# Mutating a minibinder against NuoE

The target is bacterial NADH-quinone oxidoreductase subunit NuoE.

Target sequence: MLSEEERREIGEDLEHTPTREAATIDALKVVQRHRGWVSDEAMEDIAGELGISTAELERVATYYNLIFRQPVGKHVIFVCDSISCYLTGQESVMEYLMRKLDIKLGETTTDGQFTLLPTVCLGHCEQAPVMMLDWEIIGNLNEERIDQALADAMAKEGP

Starting binder sequence: GPAELNARAAAMNMKELKQEMYRYFVLKAEAIDSGEPSSYYEFNYMVYDLMYDRHYEEKKAAQQ

Backbone model:
Amino acid sequence: MLSEEERREIGEDLEHTPTREAATIDALKVVQRHRGWVSDEAMEDIAGELGISTAELERVATYYNLIFRQPVGKHVIFVCDSISCYLTGQESVMEYLMRKLDIKLGETTTDGQFTLLPTVCLGHCEQAPVMMLDWEIIGNLNEERIDQALADAMAKEGP
Amino acid sequence: GPAELNARAAAMNMKELKQEMYRYFVLKAEAIDSGEPSSYYEFNYMVYDLMYDRHYEEKKAAQQ
């Protein structure tokens, strides 16, 4: 069942959303912010609140890939799977991250720190290569900058 | 570029971010309807959406 705060935030968004699809995305995002990810139970709760089927809601959740339908690690990395997003040399940002973190796309490191997810083209070829880490877009990547960004994220945990 | 967009988004409060998200969502839809490229608008929507989430998390952490 949606919490009082979840319902309030969804209701506030509904007053201003320009389209039904935007409202659906907003509701999914509200619940994800509160719960960390959107479980099957959460999908039923949201569908009931919006008065739509769970099938319709799942379609939107699948289409907009910033909706987490499984638990994620403490830090989330979004990386473009486009061939145009390469590091200097022959390796893509995605390939480097999989090798560096020893995981595949969609997986979380064994220490629970990083989840690596694919995303659509980030649209900034002049700043390529790019990735997103914890809601920040980081461009002009090389191996050193990637390593530093990962290290900085880990350091924010404190001792 | 991305650095300028990041700085602009970072200067906005959560209400302003939501308004920009909706503005770019509509621009995206209009571009699709007219057969124009929509990727610029989709990217802007995503940046403002992600910045909104960052502010939300910062506000939540500050209340703890």

Every structure and outcome here is a computed prediction, untested by experiment.

## Tyr56→Phe + Glu57→Arg

In binder helix 3, Tyr56 rests against target Arg33 and hydrogen-bonds to His34, while Glu57 grazes Arg33. Is this variant predicted to bind better than the starting design?

Prediction: No, worse, so the start remains the best design so far. Phe56 still meets target Arg33 but lacks the hydroxyl for His34, and Arg57 only brushes target Trp135 and Glu136. The binder shifts and loses helix 1 contacts. Either mutation could be responsible.

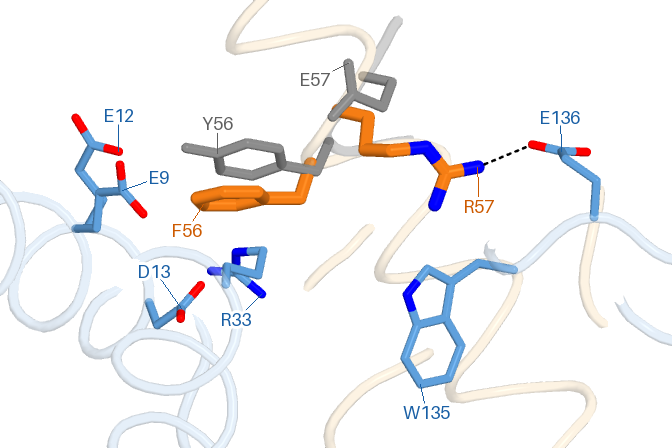
Tyr56→Phe + Glu57→Arg near target Arg33, Trp135 and Glu136, with old side chains gray, new ones orange and target residues blue. Only one of the repeated predictions is pictured each time, with dashes for its possible hydrogen bonds; some don't hold up in repeat predictions, and the text doesn't count them.

## Asp49→Gly

Binder Asp49, in helix 3, forms a salt bridge with target Lys29 and a hydrogen bond with Tyr64. Is glycine expected to strengthen or weaken the complex?

Prediction: It weakens it. The variant cannot be placed confidently on the target. Glycine removes the charge and tends to loosen helices, and both effects may contribute.

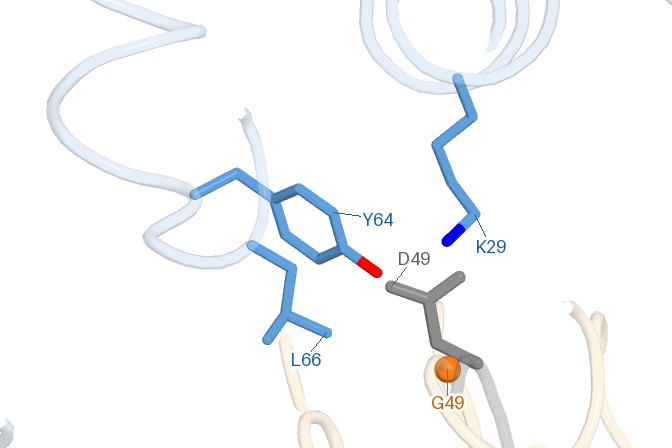
Asp49→Gly beside target Lys29, Tyr64 and Leu66.

## Tyr22→Glu + Asp49→Asn

Binder Tyr22, in helix 2, lies along target His16, Thr17 and Pro18 and hydrogen-bonds to Asp26. Binder Asp49 pairs with target Lys29. Do these mutations make the modelled binder stickier?

Prediction: No, much less sticky, with no reliable binding geometry. Glu22 may be repelled by target Asp26, and neutral Asn49 cannot form a salt bridge, but their effects are not separated here.

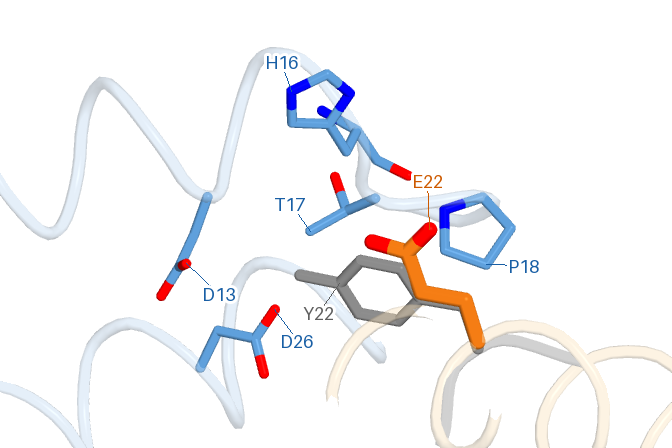
Tyr22→Glu, laid onto the earlier pose, near target His16, Pro18 and Asp26.

## Asp49→Thr

The carboxylate of binder Asp49 faces target Lys29 and Tyr64. Should threonine be classed as enhancing, reducing or neutral for predicted affinity?

Prediction: Strongly affinity-reducing, and the binder's placement is uncertain. Glycine, asparagine and threonine all remove the negative charge, which suggests that pairing with target Lys29 matters.

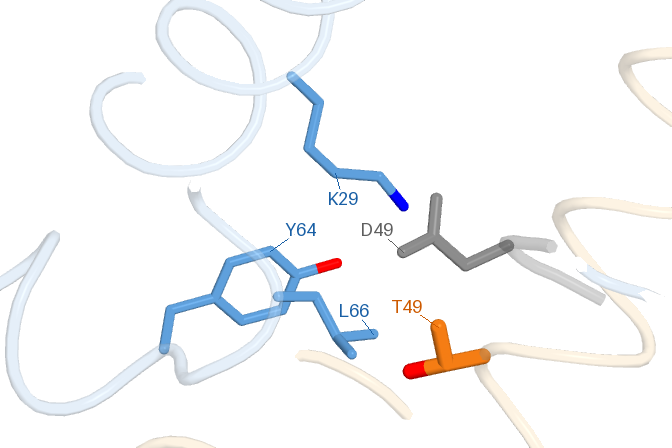
Asp49→Thr with target Lys29, Tyr64 and Leu66.

## Pro2→Thr

Pro2, at the start of binder helix 1, leans on target Gln127. Is the threonine variant predicted to be the better binder?

Prediction: No, worse. Proline's rigid ring may help seat this end of the helix, but there is no dependable model of the new contacts to explain the result.

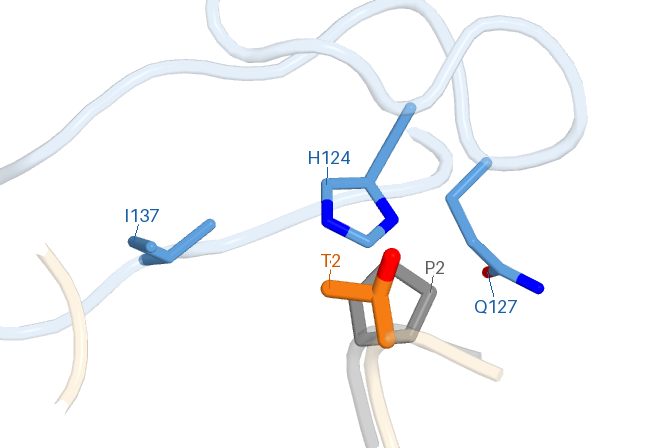
Pro2→Thr, overlaid on the earlier pose, near target His124, Gln127 and Ile137.

## Leu50→Ala

Leu50, in binder helix 3, covers a hydrophobic patch of target Leu66, Met132 and Trp135. Does alanine strengthen or weaken the modelled complex?

Prediction: It does neither, and leucine stays. Ala50 reaches only target Trp135, so a large side chain seems optional. Binder Asp49 also loses its hydrogen bond to target Tyr64, hinting that this bond is dispensable.

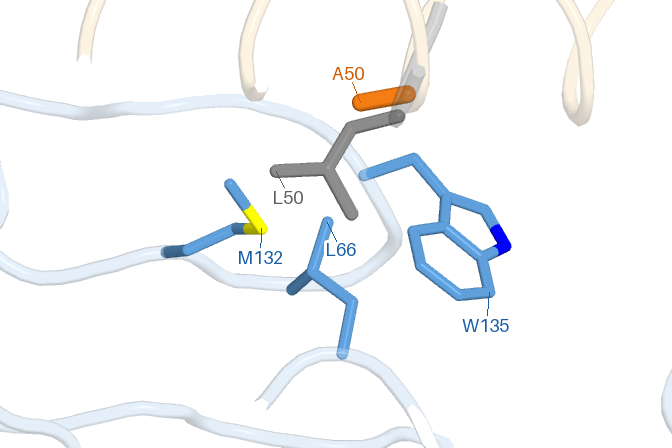
Leu50→Ala facing target Leu66, Met132 and Trp135.

## Phe43→Tyr

Phe43, in binder helix 3, nestles among target Leu122, His124 and Ile137. Is tyrosine expected to make the binder stickier?

Prediction: No, less sticky, and no clear arrangement of the complex emerges. The added hydroxyl may be poorly accommodated in these largely nonpolar surroundings.

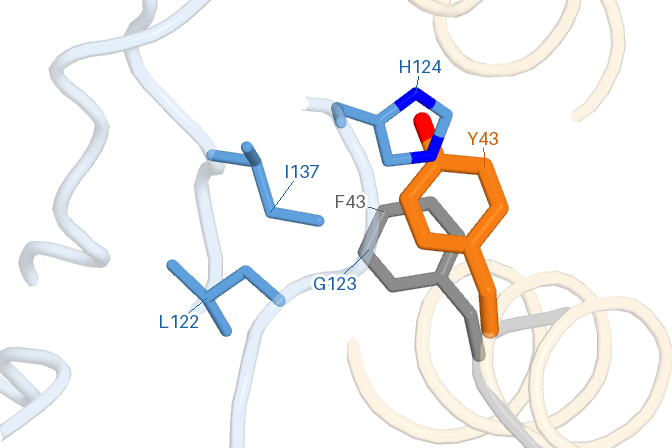
Phe43→Tyr, laid onto the earlier pose, among target Leu122, His124 and Ile137.

## Leu50→Phe

Binder Leu50 touches target Leu66, Met132 and Trp135. Does phenylalanine count as enhancing, reducing or neutral for computed affinity?

Prediction: Neutral, so it is not kept. Phe50 retains those partners, adds target Phe78 and makes a backbone hydrogen bond with Trp135. As with alanine, the position seems tolerant of size, and extra contacts bring no evident gain.

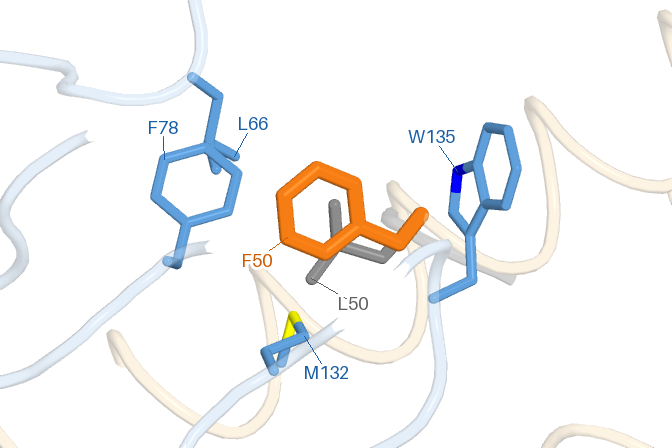
Leu50→Phe against target Leu66, Phe78, Met132 and Trp135.

## Tyr22→Arg + Phe43→Tyr

Binder Tyr22 contacts the target's His16–Pro18 stretch and Asp26, while Phe43 sits by target Leu122, His124 and Ile137. Is this variant predicted to bind better?

Prediction: No, worse, without a trustworthy pose. Phe43→Tyr is already unfavorable alone, so this design says little about arginine.

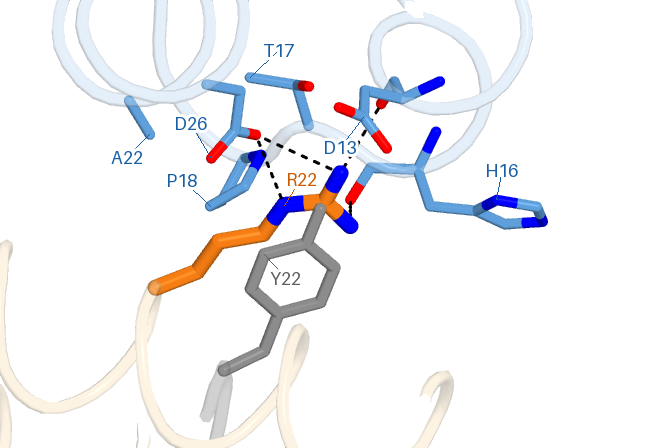
Tyr22→Arg near target Asp13, His16, Pro18 and Asp26.

## Arg54→Lys

Arg54, in binder helix 3, makes only glancing contact with target Trp135. Does lysine strengthen or weaken the predicted complex?

Prediction: It strengthens it greatly, giving the new best design so far. Lys54 settles against target Trp135, perhaps because its slimmer tip fits better beside the ring. Binder Asn6 gains a hydrogen bond to that tryptophan's backbone, and binder Met46 and Asp49 reach target Thr119 and Leu66 respectively, suggesting closer seating overall.

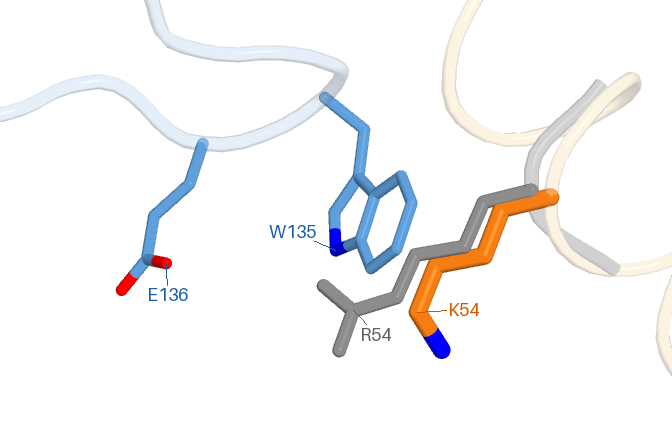
Arg54→Lys beside target Trp135 and Glu136.

## Ser39→Leu + Glu57→Lys

In binder helix 3, Ser39 skims target Val120 and Cys121, and Glu57 hardly reaches target Arg33. Are these mutations expected to make the Lys54 design stickier?

Prediction: No, far less sticky. Leu39 meets target Val120 and Lys57 grazes target Trp135, but binder Asn6 loses its hydrogen bonds to the target backbone. That loss may outweigh the added packing, though it cannot be assigned to either mutation.

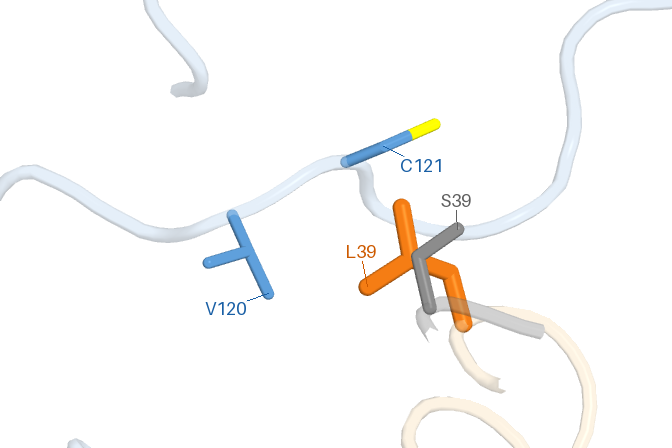
Ser39→Leu next to target Val120 and Cys121.

## Tyr22→Arg

Binder Tyr22 lays its ring along target His16–Pro18 and bonds to Asp26. In the Lys54 design, is arginine enhancing, reducing or neutral for predicted affinity?

Prediction: Strongly affinity-reducing, even though Arg22 forms salt bridges with target Asp13 and Asp26. Elsewhere, binder Asn6 loses its bond to target Trp135, and Met46 leaves target Thr119. The aromatic ring may position the binder better than charge pairing does.

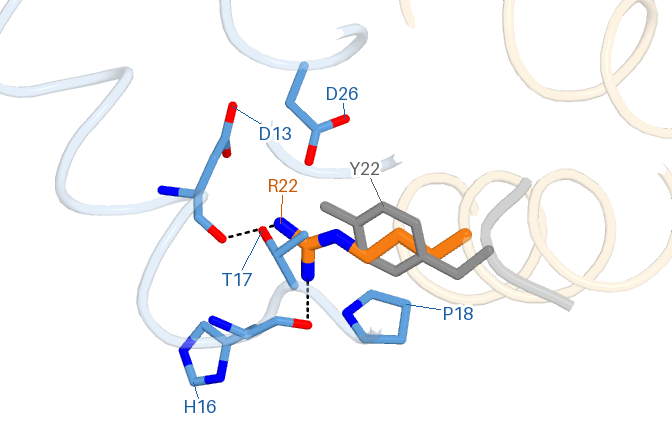
Tyr22→Arg with target Asp13, His16, Pro18 and Asp26.

## Ala3→Leu + Glu57→Ile

Ala3, in binder helix 1, just brushes target Gln127, as binder Glu57 does target Arg33. Is this variant predicted to outdo the best design so far?

Prediction: Yes, it binds better, and both mutations join Lys54. Leu3 lies against target Gln127, Ile137 and Ile138, with a backbone hydrogen bond to Gln127. Binder Glu4 also bonds to Gln127, and Lys60 pairs with target Glu5. Ile57 has no lasting contact, so better anchoring of helix 1 is a plausible reason, although neither mutation is tested alone.

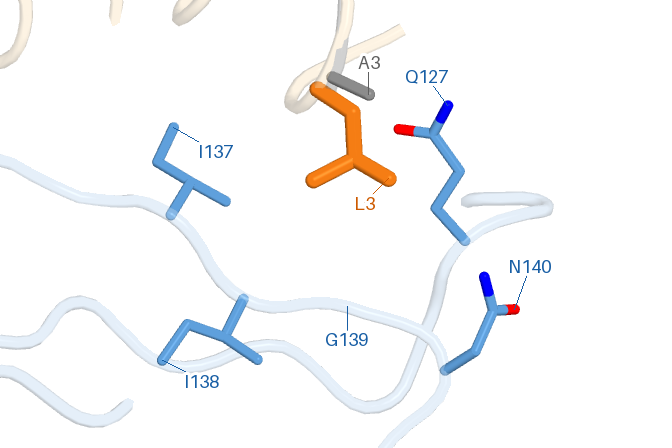
Ala3→Leu near target Gln127, Ile137 and Ile138.

## Asn6→Phe + Tyr40→Lys

Asn6, in binder helix 1, hydrogen-bonds to the backbone of target Trp135 and Ile137. Tyr40, in binder helix 3, grazes target Leu122. Does this pair of mutations strengthen or weaken the modelled complex?

Prediction: It weakens it greatly. Phe6 contacts target Met132 and Ile137, Lys40 finds no steady partner, and binder Leu3 leaves target Gln127. A phenyl ring cannot replace the amide's hydrogen bonds, which probably contributes.

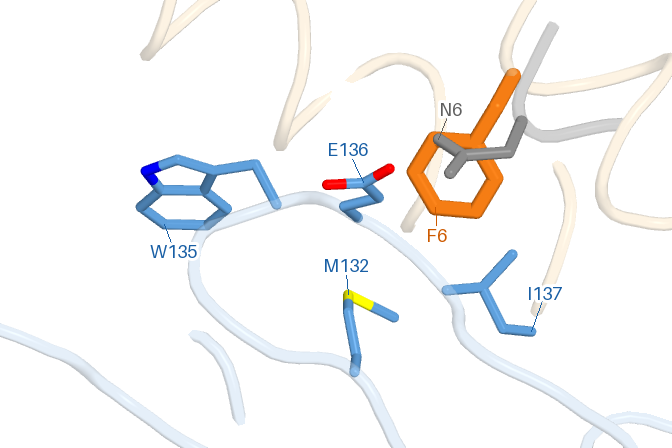
Asn6→Phe beside target Met132, Trp135 and Ile137.

## Gly1→Tyr + Met46→Tyr

The binder's terminal Gly1 scarcely meets target Gln127. Met46, in binder helix 3, fits among target Leu66, Phe78, Thr119 and Met132. Are tyrosines expected to make the binder stickier?

Prediction: No, much less sticky. Tyr1 makes no stable contact, while Tyr46 lies against target Tyr64, Leu66 and Val120, and some helix 1 contacts disappear. A rigid ring may not fit where flexible methionine does, though Tyr1 could share the blame.

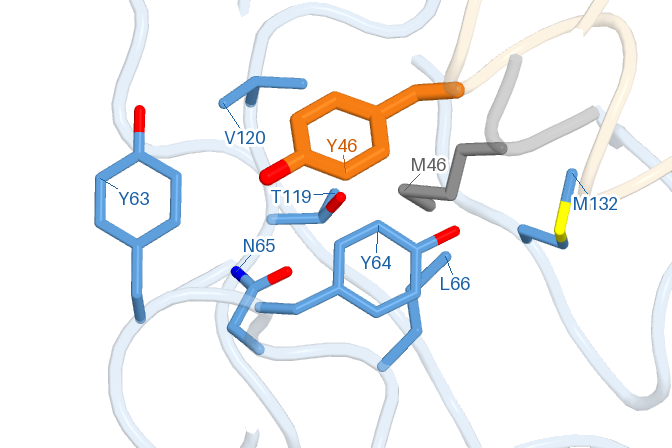
Met46→Tyr among target Tyr64, Leu66, Thr119, Val120 and Met132.

## Phe25→Leu + Glu42→Tyr

Phe25, in binder helix 2, covers target Thr19, Glu21, Ala22 and Ile25. Glu42, in binder helix 3, only skirts target Tyr63 and Val120. Is this variant enhancing, reducing or neutral for computed affinity?

Prediction: Affinity-enhancing, and both mutations are carried forward. Leu25 touches target Ala22, Ile25 and Tyr64. Tyr42 rests on target Tyr64, Asn65 and Val120, hydrogen-bonding to the backbone and side chain of Asn65. Binder Lys28 also reaches target Tyr63 and Tyr64. Together, the mutations seem to engage this target loop more fully.

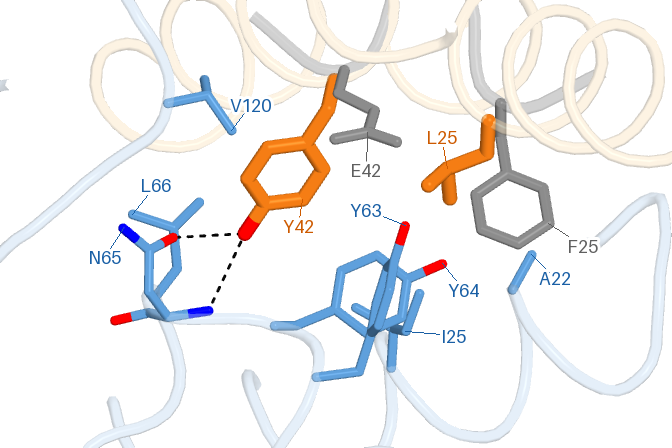
Phe25→Leu + Glu42→Tyr around target Ile25, Tyr64, Asn65 and Val120.

## Ser39→Phe + Phe43→Val

Binder Ser39 now rests on target Val120, and Phe43 on target Val120, Leu122 and Ile137. Is this variant predicted to be the better binder?

Prediction: No, far worse. Phe39 contacts target Val120 and Cys121, while Val43 meets target Cys121 and Leu122 but misses Ile137. Helix 1 loses contacts too. Removing the ring at 43, adding bulk at 39, or both may unsettle the fit.

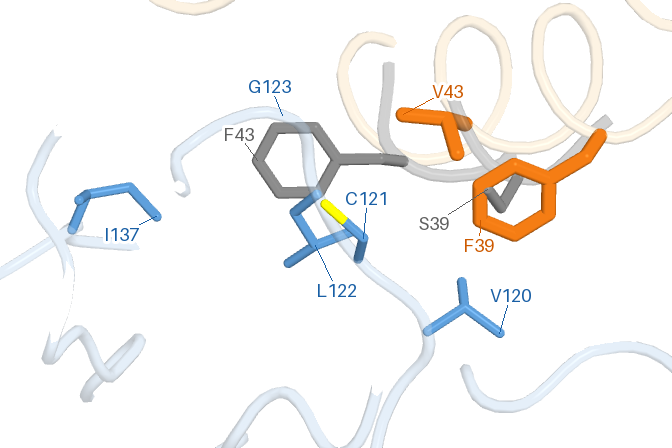
Ser39→Phe + Phe43→Val near target Val120, Cys121, Leu122 and Ile137.

## Leu3→Ala + Asn6→Glu

Binder Leu3 contacts target Gln127 and Ile137, and Asn6 bonds to the backbone of target Trp135 and Ile137. Do these mutations strengthen or weaken the predicted complex?

Prediction: They weaken it greatly. Ala3 has no steady contact, and Glu6 keeps the bond to target Ile137 but not to Trp135. Lost packing and a negative charge beside target Glu136 may both count against the design.

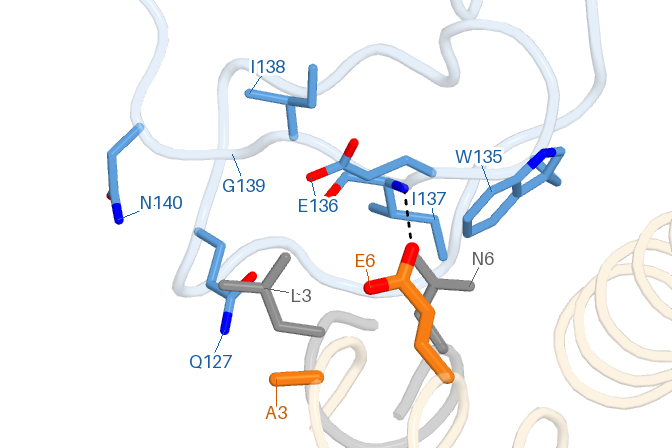
Leu3→Ala + Asn6→Glu with target Gln127, Trp135, Glu136 and Ile137.

## Val26→Ser + Lys54→Leu

Val26, in binder helix 2, touches target Pro18, and binder Lys54 lies on target Trp135. Do these mutations make the modelled binder stickier?

Prediction: No, far less sticky, and its position becomes uncertain. Polar serine may suit the proline poorly, and branched leucine may not reproduce lysine's fit, but there are no reliable contacts to distinguish these explanations.

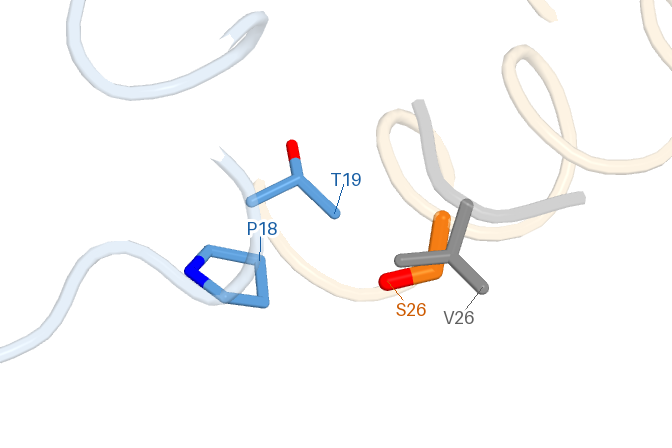
Val26→Ser, overlaid on the earlier pose, beside target Pro18 and Thr19.

## What does this target want from a binder?

The best design overall carries Ala3→Leu + Phe25→Leu + Glu42→Tyr + Arg54→Lys + Glu57→Ile. It is predicted to bind far better than the start, with a confidently modelled interface.

Final binder sequence: GPLELNARAAAMNMKELKQEMYRYLVLKAEAIDSGEPSSYYYFNYMVYDLMYDKHYIEKKAAQQ

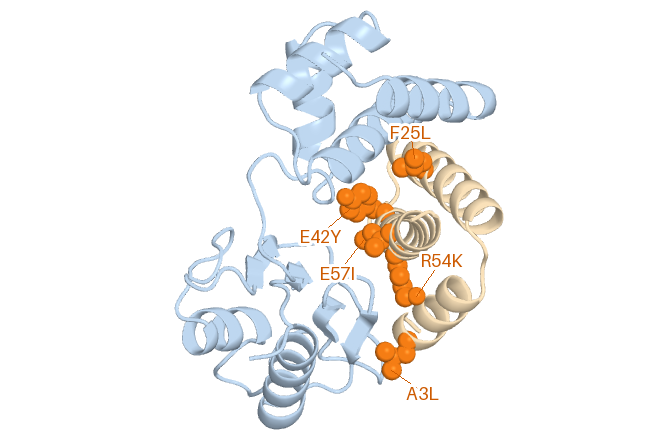
The final complex, with the target pale blue, the binder pale orange and side chains that differ from the start as orange spheres.

The predictions favor a binder that engages the target with all three helices. In helix 1, they favor hydrophobic Leu3 near target Gln127 and Ile137, and the small amide of Asn6 bonded to the target backbone. In helix 2, they favor aromatic Tyr22 along target His16–Pro18, with nonpolar Leu25 and Val26 nearby.

In helix 3, they favor Tyr42 bonded to target Asn65, with Phe43 and flexible Met46 on the adjoining hydrophobic surface. Acidic Asp49 and Asp53 face target Lys29 and Arg33, Lys54 rests on target Trp135, and Tyr56 offers its hydroxyl to target His34. Binder position 50 tolerates smaller or larger nonpolar side chains. Single mutations support binder Pro2, Tyr22, Phe43, Asp49 and Lys54, while the other preferences rest on paired mutations or contacts alone.

The predictions argue against removing the charge at binder position 49, adding a hydroxyl at 43, replacing the ring at 22 with a charged group, or gaining local packing at the expense of helix 1's hydrogen bonds.